Swaps in a minibinder against a bacterial Zn-dependent hydrolase

The target is a bacterial Zn-dependent hydrolase of the beta-lactamase fold-like protein.

Target sequence: MVISLLSDGGVRLASGETVVLVDPASNRAKGTFILRTESPADVSVFPEGEIGYPGEYEIQEIEVHGIQSKESDAKTIKTAYLLHFEGVSIAILPKLKELPDVSVIKELEEPDILIVPINGKDALPGDVAEKLMRQLEPSVLIPLPNGSLADFYKALGVKPEGPQDKFTFKAKDLKPKEGRVIQLSV

Starting binder sequence: QTLGERAADKRLKFVARKQGVEFTEEEIEEYRKIGDEVVEEHPGWKDEFKFILVSQVIFLLAMKQIRENQ

The predicted pose of the binder on its target:
């Protein structure tokens, strides 16, 4: 499997011919399907091939569990996603100002990969993201570029791998709870 | 049972569980009709995406109903 950043923001998850795009800024890239971590609560128009709301979905043997964040409001639904993609569990968080509540943490389980916006506007502070990592105990954490990561790396006491343009791996290469941090670059 | 009805039923069970509410048989039947209408309005879509579409439409409508009843 290959995980990389999109040039306009967002994430690309790919294995074989299957491509999942997370929060792509361009409407031209569609892949197999798109995940939106923030979606309007009051719109009725839905693009084909997009998941933007809580629920349980299956597309081409990919299981998607969307979990509503308490930071959702009357205008915006914020959804965390847990994907099961070719034997790999991948948790993807929206921009959250606070640590997710206990119910969300339980539903995310112990993912193999945690993808999370850290710092900058509307995203977890680096020290809070360190707490999140301790609770979820992922094999790999991939911080999304949203602000500086220096305080996060300092709080963890871990030197990141990268920066690198992609993360290429097989499910068997992921050691449970290893706690690797991989910094991606466009 | 149609694709629209299956998607509506599954989504209503999800919302009922997550929100701690129950839907009446009349409400469930109304959502099933909406599911069928949504499917009929998108004949060129793949069935898996029609299912996802109904699921998301029903989610937003059900959540709006719950908010208005509070």
């Amino acid at each position: 499997m290959v995980i990389s950043l999109l040039s306009d923001g967002g994430v690309r998850l790919a294995s074989g011919e299957t491509v999942v795009l997370v929060d792509p800024a361009s409407n031209r890239a569609k892949g197999t399907f798109i995940l939106r971590t923030e979606s309007p609560a009051d719109v009725s128009v839905f693009p084909e091939g997009e998941i933007g709301y809580p629920g349980e979905y299956e597309i081409q043997e990919i299981e998607v569990h969307g979990i509503q964040s308490k930071e959702s409001d009357a205008k915006t639904i914020k959804t965390a996603y847990l994907l099961h993609f070719e034997g790999v569990s991948i948790a993807i968080l929206p921009k959250l100002k606070e640590l997710p509540d206990v119910s969300v943490i339980k539903e995310l389980e112990e993912p193999d990969i945690l993808i999370v916006p850290i710092n900058g506007k509307d995203a977890l502070p680096g020290d809070v993201a360190e707490k999140l990592m301790r609770q979820l105990e992922p094999s790999v954490l991939i911080p999304l570029p949203n602000g500086s990561l220096a305080d996060f790396y300092k709080a963890l006491g871990v030197k990141p791998e990268g920066p690198q343009d992609k993360f290429t791996f097989k499910a068997k290469d992921l050691k449970p709870k290893e706690g690797r941090v991989i910094q991606l670059s466009v | 049972q149609t694709l629209g009805e299956r998607a509506a039923d599954k989504r209503l069970k999800f919302v009922a569980r997550k929100q701690g509410v129950e839907f009446t048989e009349e409400e469930i039947e109304e959502y099933r009709k909406i599911g069928d209408e949504v499917v009929e309005e998108h004949p060129g879509w793949k069935d898996e995406f029609k299912f996802i579409l109904v699921s998301q439409v029903i989610f937003l409508l059900a959540m709006k109903q719950i908010r208005e009843n509070q």

The structures and changes in binding described here are all predictions, with nothing measured.

1. Adding F59W to the binder should make binding tighter. In the binder's third helix, F59 lies against the target's loop residues Y53 and P54. Tryptophan keeps both and reaches on to the target's strand residues Q68 and I77, while binder Q56 gains a hydrogen bond to the backbone of target Y53. The broader ring probably covers surface that phenylalanine leaves open. This mutant replaces the starting design as the reference, the best design so far.

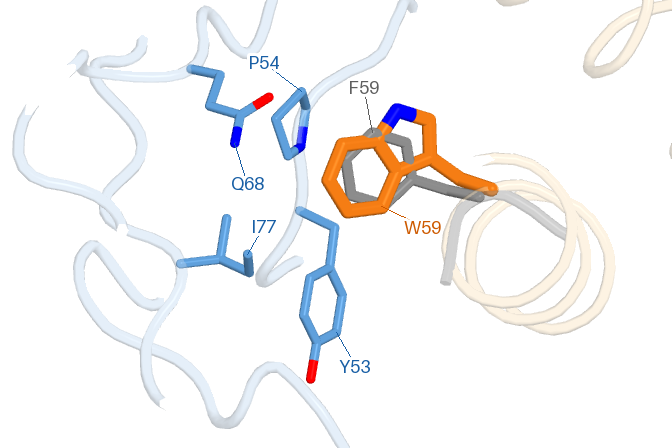
F59W beside target Y53, P54, Q68 and I77, with the old side chain gray, the new one orange and the target's residues blue. Only one of the repeated predictions is pictured each time, with dashes for its possible hydrogen bonds; the text counts only contacts that most of the models share.

2. With K46S, the binder is predicted to bind the target about as tightly. K46, in a binder loop, hydrogen-bonds through its backbone to target E48, whereas serine only grazes that residue. Nearby, binder F49 loses contact with target E48, and the binder's own E48 settles against target I59. These small changes may offset one another, and the reference stays.

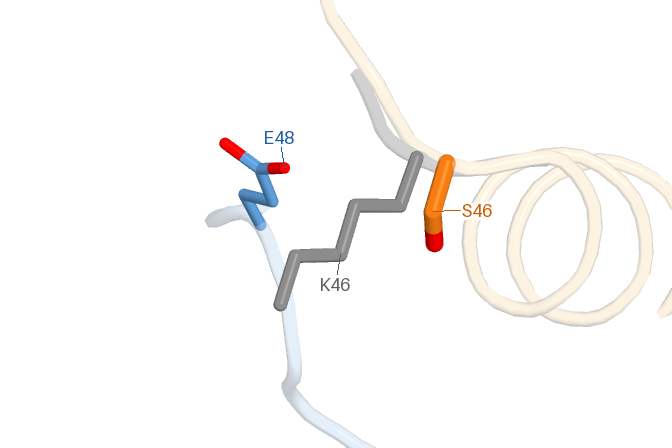
K46S shown with target E48.

3. The binder is altered by Q56S, and its predicted grip loosens. From the third helix, Q56 rests against target F46, Y53 and Y57 and hydrogen-bonds to the backbone of target E50, G52 and Y53. Serine still touches F46 and Y53 but loses Y57 and all those bonds, and binder F49 slips off target I59. The hydroxyl is presumably too short to reach the backbone groups that the amide satisfies. Glutamine stays.

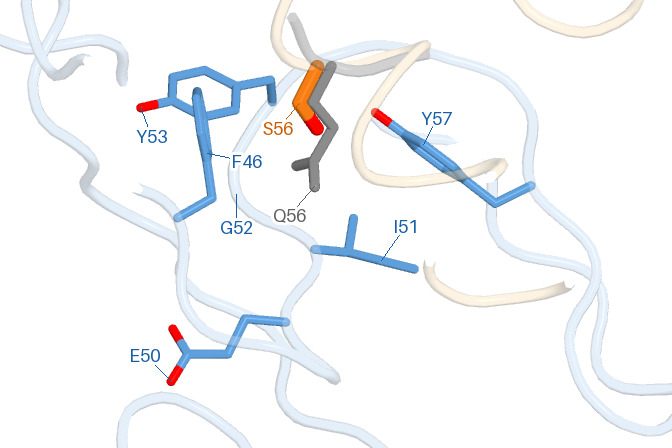
Q56S among target F46, E50, I51, G52, Y53 and Y57.

4. Computed against the target, K46I comes out about level with the reference. As with serine, the binder loop's backbone bond to target E48 fades to a light touch, and binder E48 gains contact with target I59. A small polar residue and a branched hydrophobic one both stand in for lysine, suggesting that its charge contributes little. The swap is not kept.

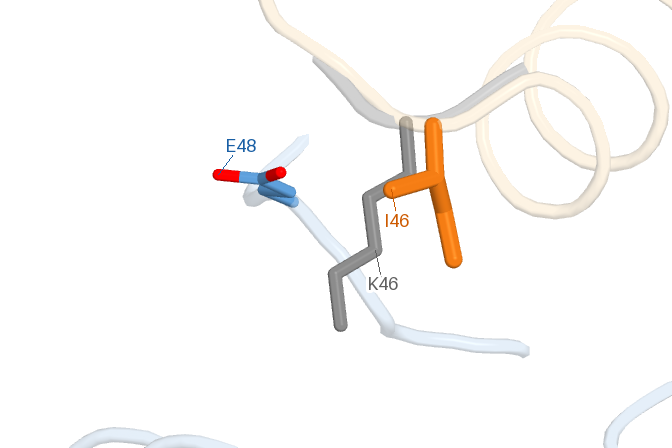
K46I shown with target E48.

5. Adding W59V to the binder should make binding much weaker. Valine gives up the tryptophan's contacts with target Y53, Q68 and I77 and only brushes P54. In the first helix, binder R11 also trades its hydrogen bonds to target P54 and Y57 for one to the backbone of target E56. A small branched side chain probably cannot span this patch, so the reference keeps tryptophan.

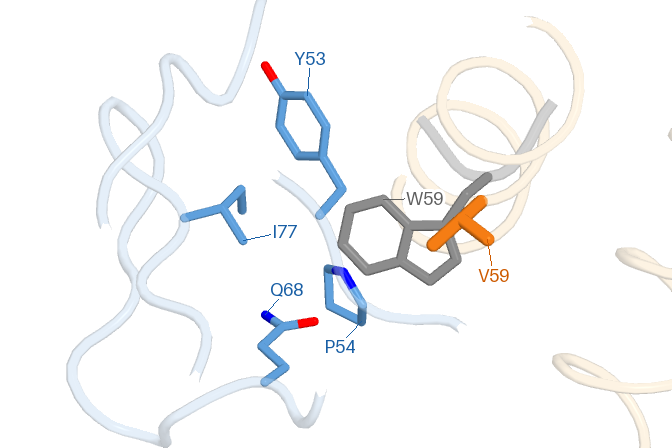
W59V beside target Y53, P54, Q68 and I77.

6. With F14A, the binder appears in the model to bind about as tightly. F14, in the first helix, lies across target P54, G55 and E56, where alanine makes no lasting contact. The salt bridge from binder R17 to target E56 and the hydrogen bond from binder R11 to target Y57 go too. The contacts don't explain why so much loss costs so little. The reference is unchanged.

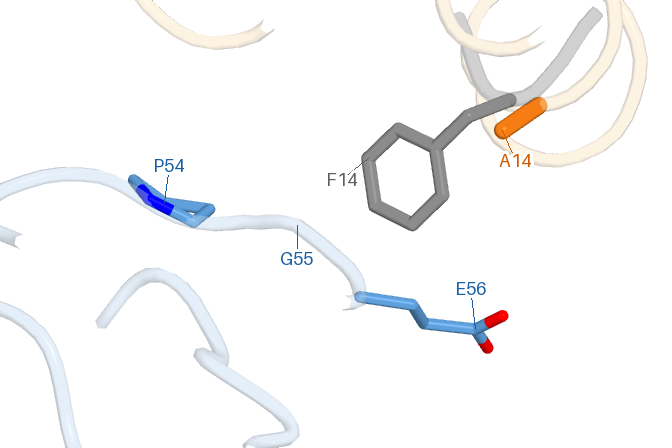
F14A beside target P54, G55 and E56.

7. The binder is altered by F49D, which loosens its computed grip. F49, in the third helix, sits against target E48, G49 and I59. Aspartate keeps only target E48, bringing two negative charges close together. Binder E48 picks up target I59, but repulsion between the carboxylates is a likely reason for the net loss. The swap is dropped.

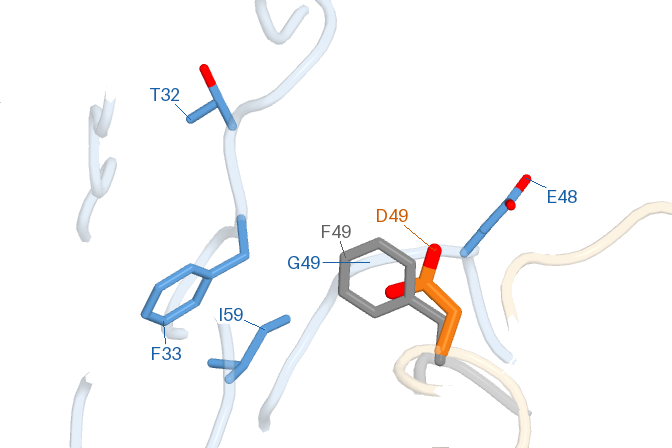
F49D near target T32, F33, E48, G49 and I59.

8. In the prediction, L60I places roughly even with the reference. L60, in the third helix, meets target A41, F46 and Y53. Isoleucine loses A41 but holds both aromatic rings, and binder K64 gains a salt bridge to target D42. Either aliphatic shape seems to suit this hydrophobic spot, and leucine stays.

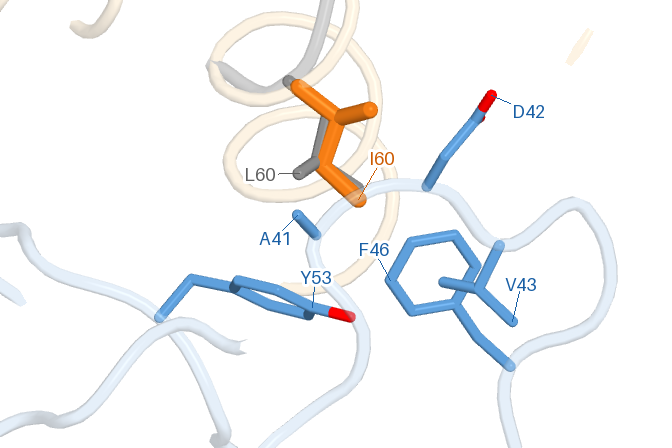
L60I near target A41, D42, V43, F46 and Y53.

9. Adding F49L to the binder should make little difference to binding. Leucine keeps the ring's contacts with target E48 and G49 and loses target I59, which binder E48 takes up. An aromatic ring therefore looks optional here, and the tolerance of a neutral side chain supports charge as the trouble with aspartate. The reference keeps F49.

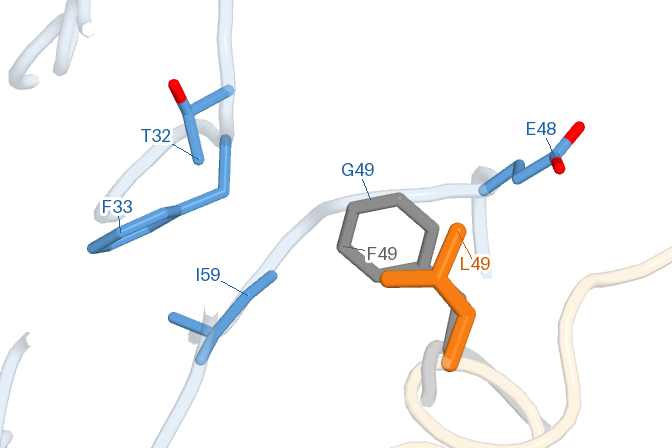
F49L near target T32, F33, E48, G49 and I59.

10. With K18F, the binder is expected to bind the target far less tightly. K18, in the first helix, forms a salt bridge with E107 on a target helix. Phenylalanine has no charge to offer and finds no steady partner, and binder R11 loses its hydrogen bond to target Y57. That bond also vanishes with F14A at little cost, so the missing salt bridge is the likelier cause. Lysine stays.

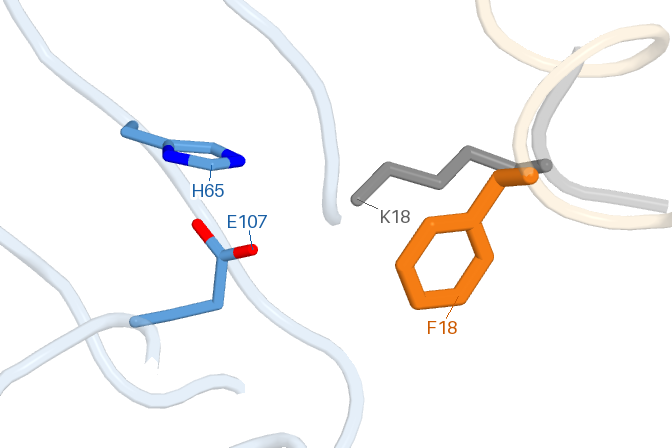
K18F near target H65 and E107.

11. The binder is altered by E48I, and its modelled grip loosens sharply. In the reference, this third-helix glutamate only skims target I59 and Q60, and isoleucine makes no stable contact with the target. So small a change in contacts doesn't account for the drop. Glutamate may help the binder hold its local shape or orientation, but that is conjecture. The swap is discarded.

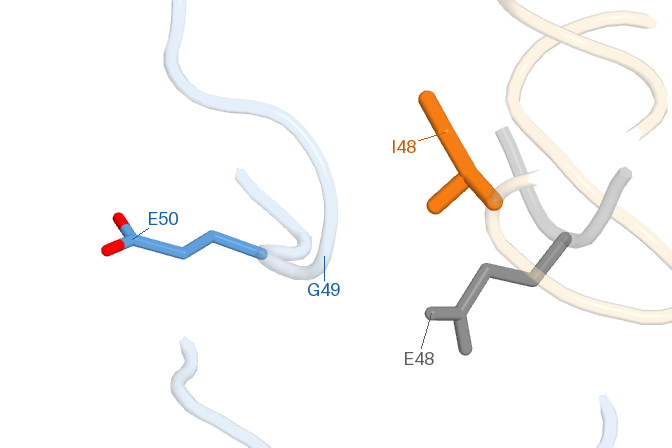
E48I near target G49 and E50, with the old binder laid onto the new pose.

12. Computed against the target, Q56Y falls far below the reference. Tyrosine still touches target F46 and Y53, but loses Y57 and the bonds to the backbone of E50, G52 and Y53. It instead contacts target V43 and hydrogen-bonds to its backbone. Along the helix, binder V57 loses target F46, binder W59 loses target Q68 and binder L60 loses target A41, although binder I52 gains target F46. The ring seems too bulky for the glutamine's place and probably shifts the helix. Q56 is retained.

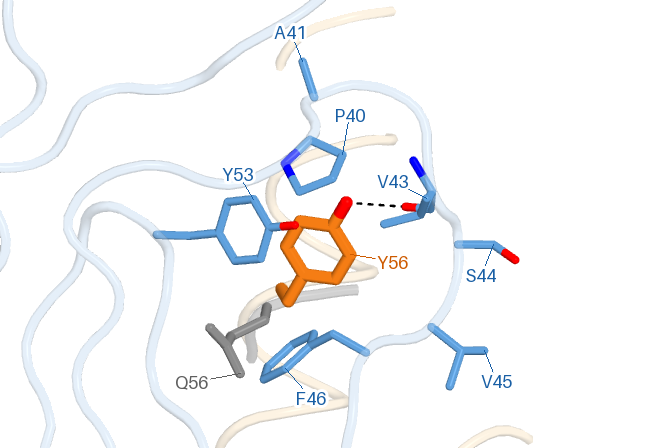
Q56Y near target A41, V43, F46 and Y53.

13. Adding W59I to the binder should weaken binding greatly. Of the tryptophan's partners on the target, isoleucine holds P54 and loses Y53, Q68 and I77. Binder R11 rearranges as it does with valine, and binder L60 leaves target A41. Hydrophobicity alone appears insufficient here, and the results together point to a broad, flat ring. Tryptophan stays.

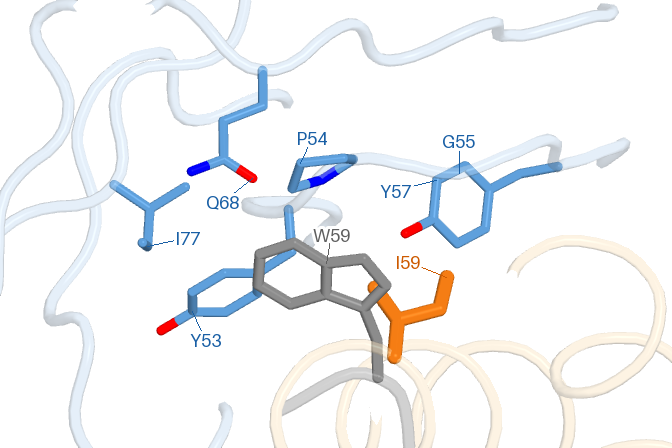
W59I beside target Y53, P54, Y57, Q68 and I77.

14. With F49N, the binder's predicted hold on the target is about the same. Asparagine loses target G49 and I59 but stays against target E48 and hydrogen-bonds to it. It is nearly the size and shape of aspartate, yet neutral and able to donate a hydrogen bond, which strengthens the case that negative charge is what this position dislikes. The reference stands.

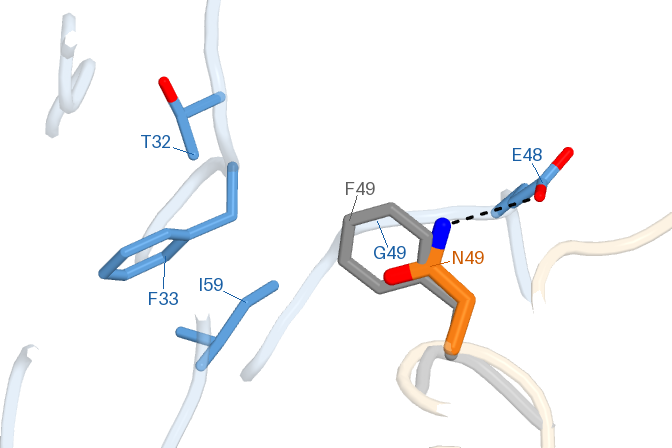
F49N near target T32, F33, E48, G49 and I59.

15. The binder is altered by R11M, and its predicted grip tightens. From the first helix, R11 hydrogen-bonds to the backbone of target P54 and to target Y57. Methionine makes neither bond and only lightly meets target P54, G55 and Y57. The new contacts come from other residues: binder K10 lies against target E56 and hydrogen-bonds to its backbone, and binder S55 meets target Y57. Removing a charged group that is costly to bury may let these neighbours settle closer. This mutant, carrying F59W/R11M, becomes the reference.

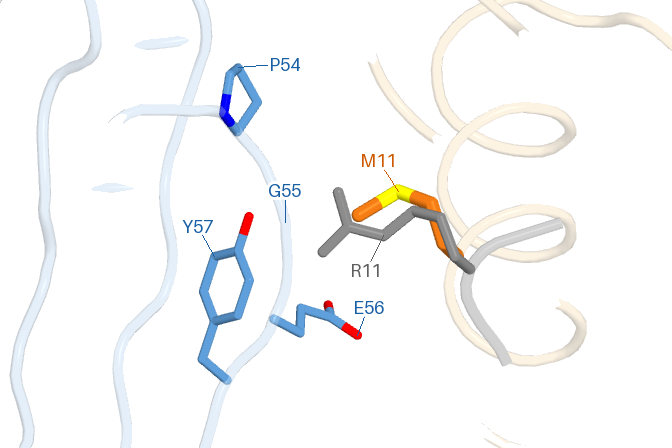
R11M beside target P54, G55, E56 and Y57.

16. Modelled again with M11 in place, L60I comes out about level with the reference. Isoleucine once more keeps target F46 and Y53 and loses A41, this time with no new salt bridge from binder K64. The A41 contact thus looks dispensable even without that compensation. Leucine stays.

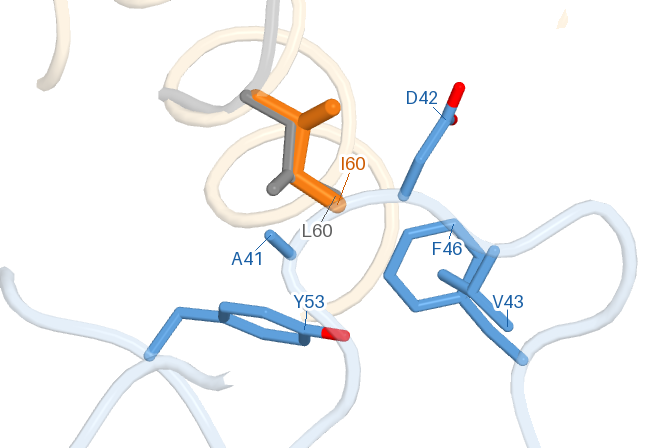
L60I near target A41, D42, V43, F46 and Y53.

17. Adding F49Y to the binder should leave binding much as it is. In this reference, F49 touches target F33 as well as E48, G49 and I59. Tyrosine loses F33 but adds a hydrogen bond to the backbone of target T32. Binder I52 and Q56 gain contact with target G49 and I51 respectively, while the bonds from binder K46 to target E48 and from binder Q56 to target Y53 disappear. Gains and losses seem to cancel, and the swap is not kept.

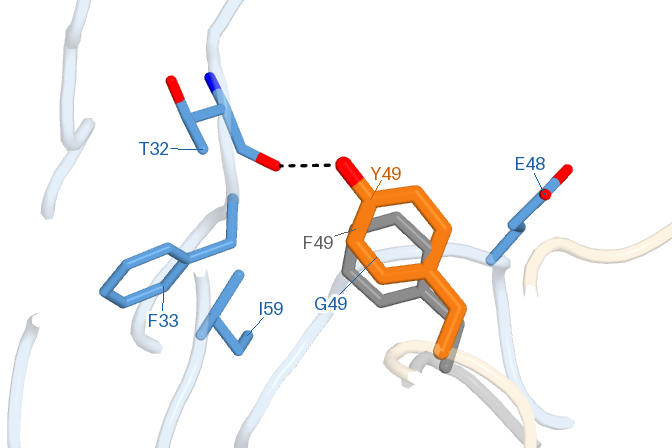
F49Y near target T32, F33, E48, G49 and I59.

18. With I52K, the binder is computed to bind the target less tightly. I52, in the third helix, nestles against target I51, Y57 and I59. Lysine keeps these partners and adds a hydrogen bond to the backbone of target E58, but binder S55 loses target Y57 and binder Q56 loses its bond to target Y53. A flexible, charged side chain probably fits this hydrophobic cluster poorly and unsettles its neighbours. Isoleucine stays.

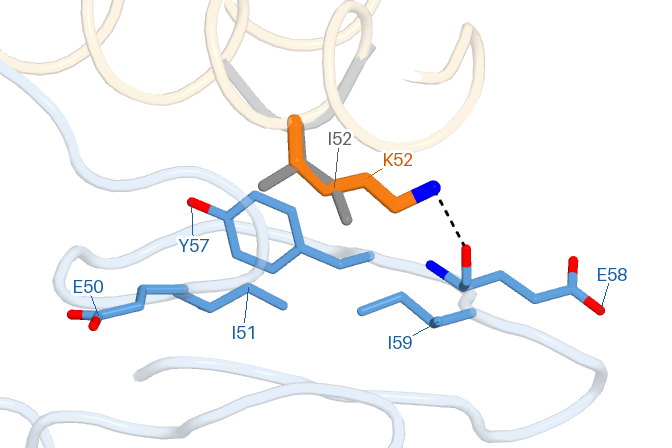
I52K among target E50, I51, Y57, E58 and I59.

The best design overall carries F59W/R11M. It is predicted to bind far better than the starting binder, and its interface is modelled with confidence.

Final binder sequence: QTLGERAADKMLKFVARKQGVEFTEEEIEEYRKIGDEVVEEHPGWKDEFKFILVSQVIWLLAMKQIRENQ

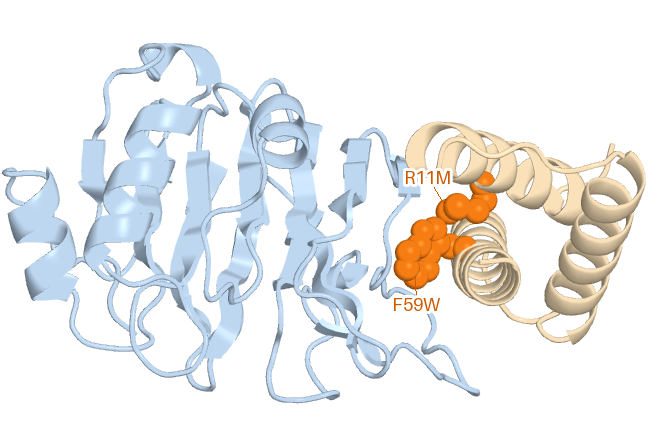
The whole final complex, with the target pale blue, the binder pale orange and the side chains that differ from the start as orange spheres.

The predictions favor a binder whose third helix fits closely against the target's surface from F46 to I59. Binder position 59 does best with a broad aromatic ring, tryptophan over phenylalanine, reaching from target Y53 and P54 to Q68 and I77. Position 56 favors glutamine, whose length and amide suit the backbone of target E50, G52 and Y53. Position 52 favors hydrophobic isoleucine against target I51, Y57 and I59, and position 60 accepts leucine or isoleucine against target F46 and Y53. In the binder's first helix, the models favor lysine at 18 to pair with target E107, and methionine over arginine at 11. They also favor keeping binder E48, for reasons the contacts leave unclear.

There is predicted latitude at binder positions 14 and 46, and at 49, where each neutral side chain tried is tolerated. The predictions argue against a negative charge at 49 beside target E48, lysine at 52, a much shorter or bulkier residue at 56, branched aliphatic residues at 59, and hydrophobic replacements for binder K18 or E48.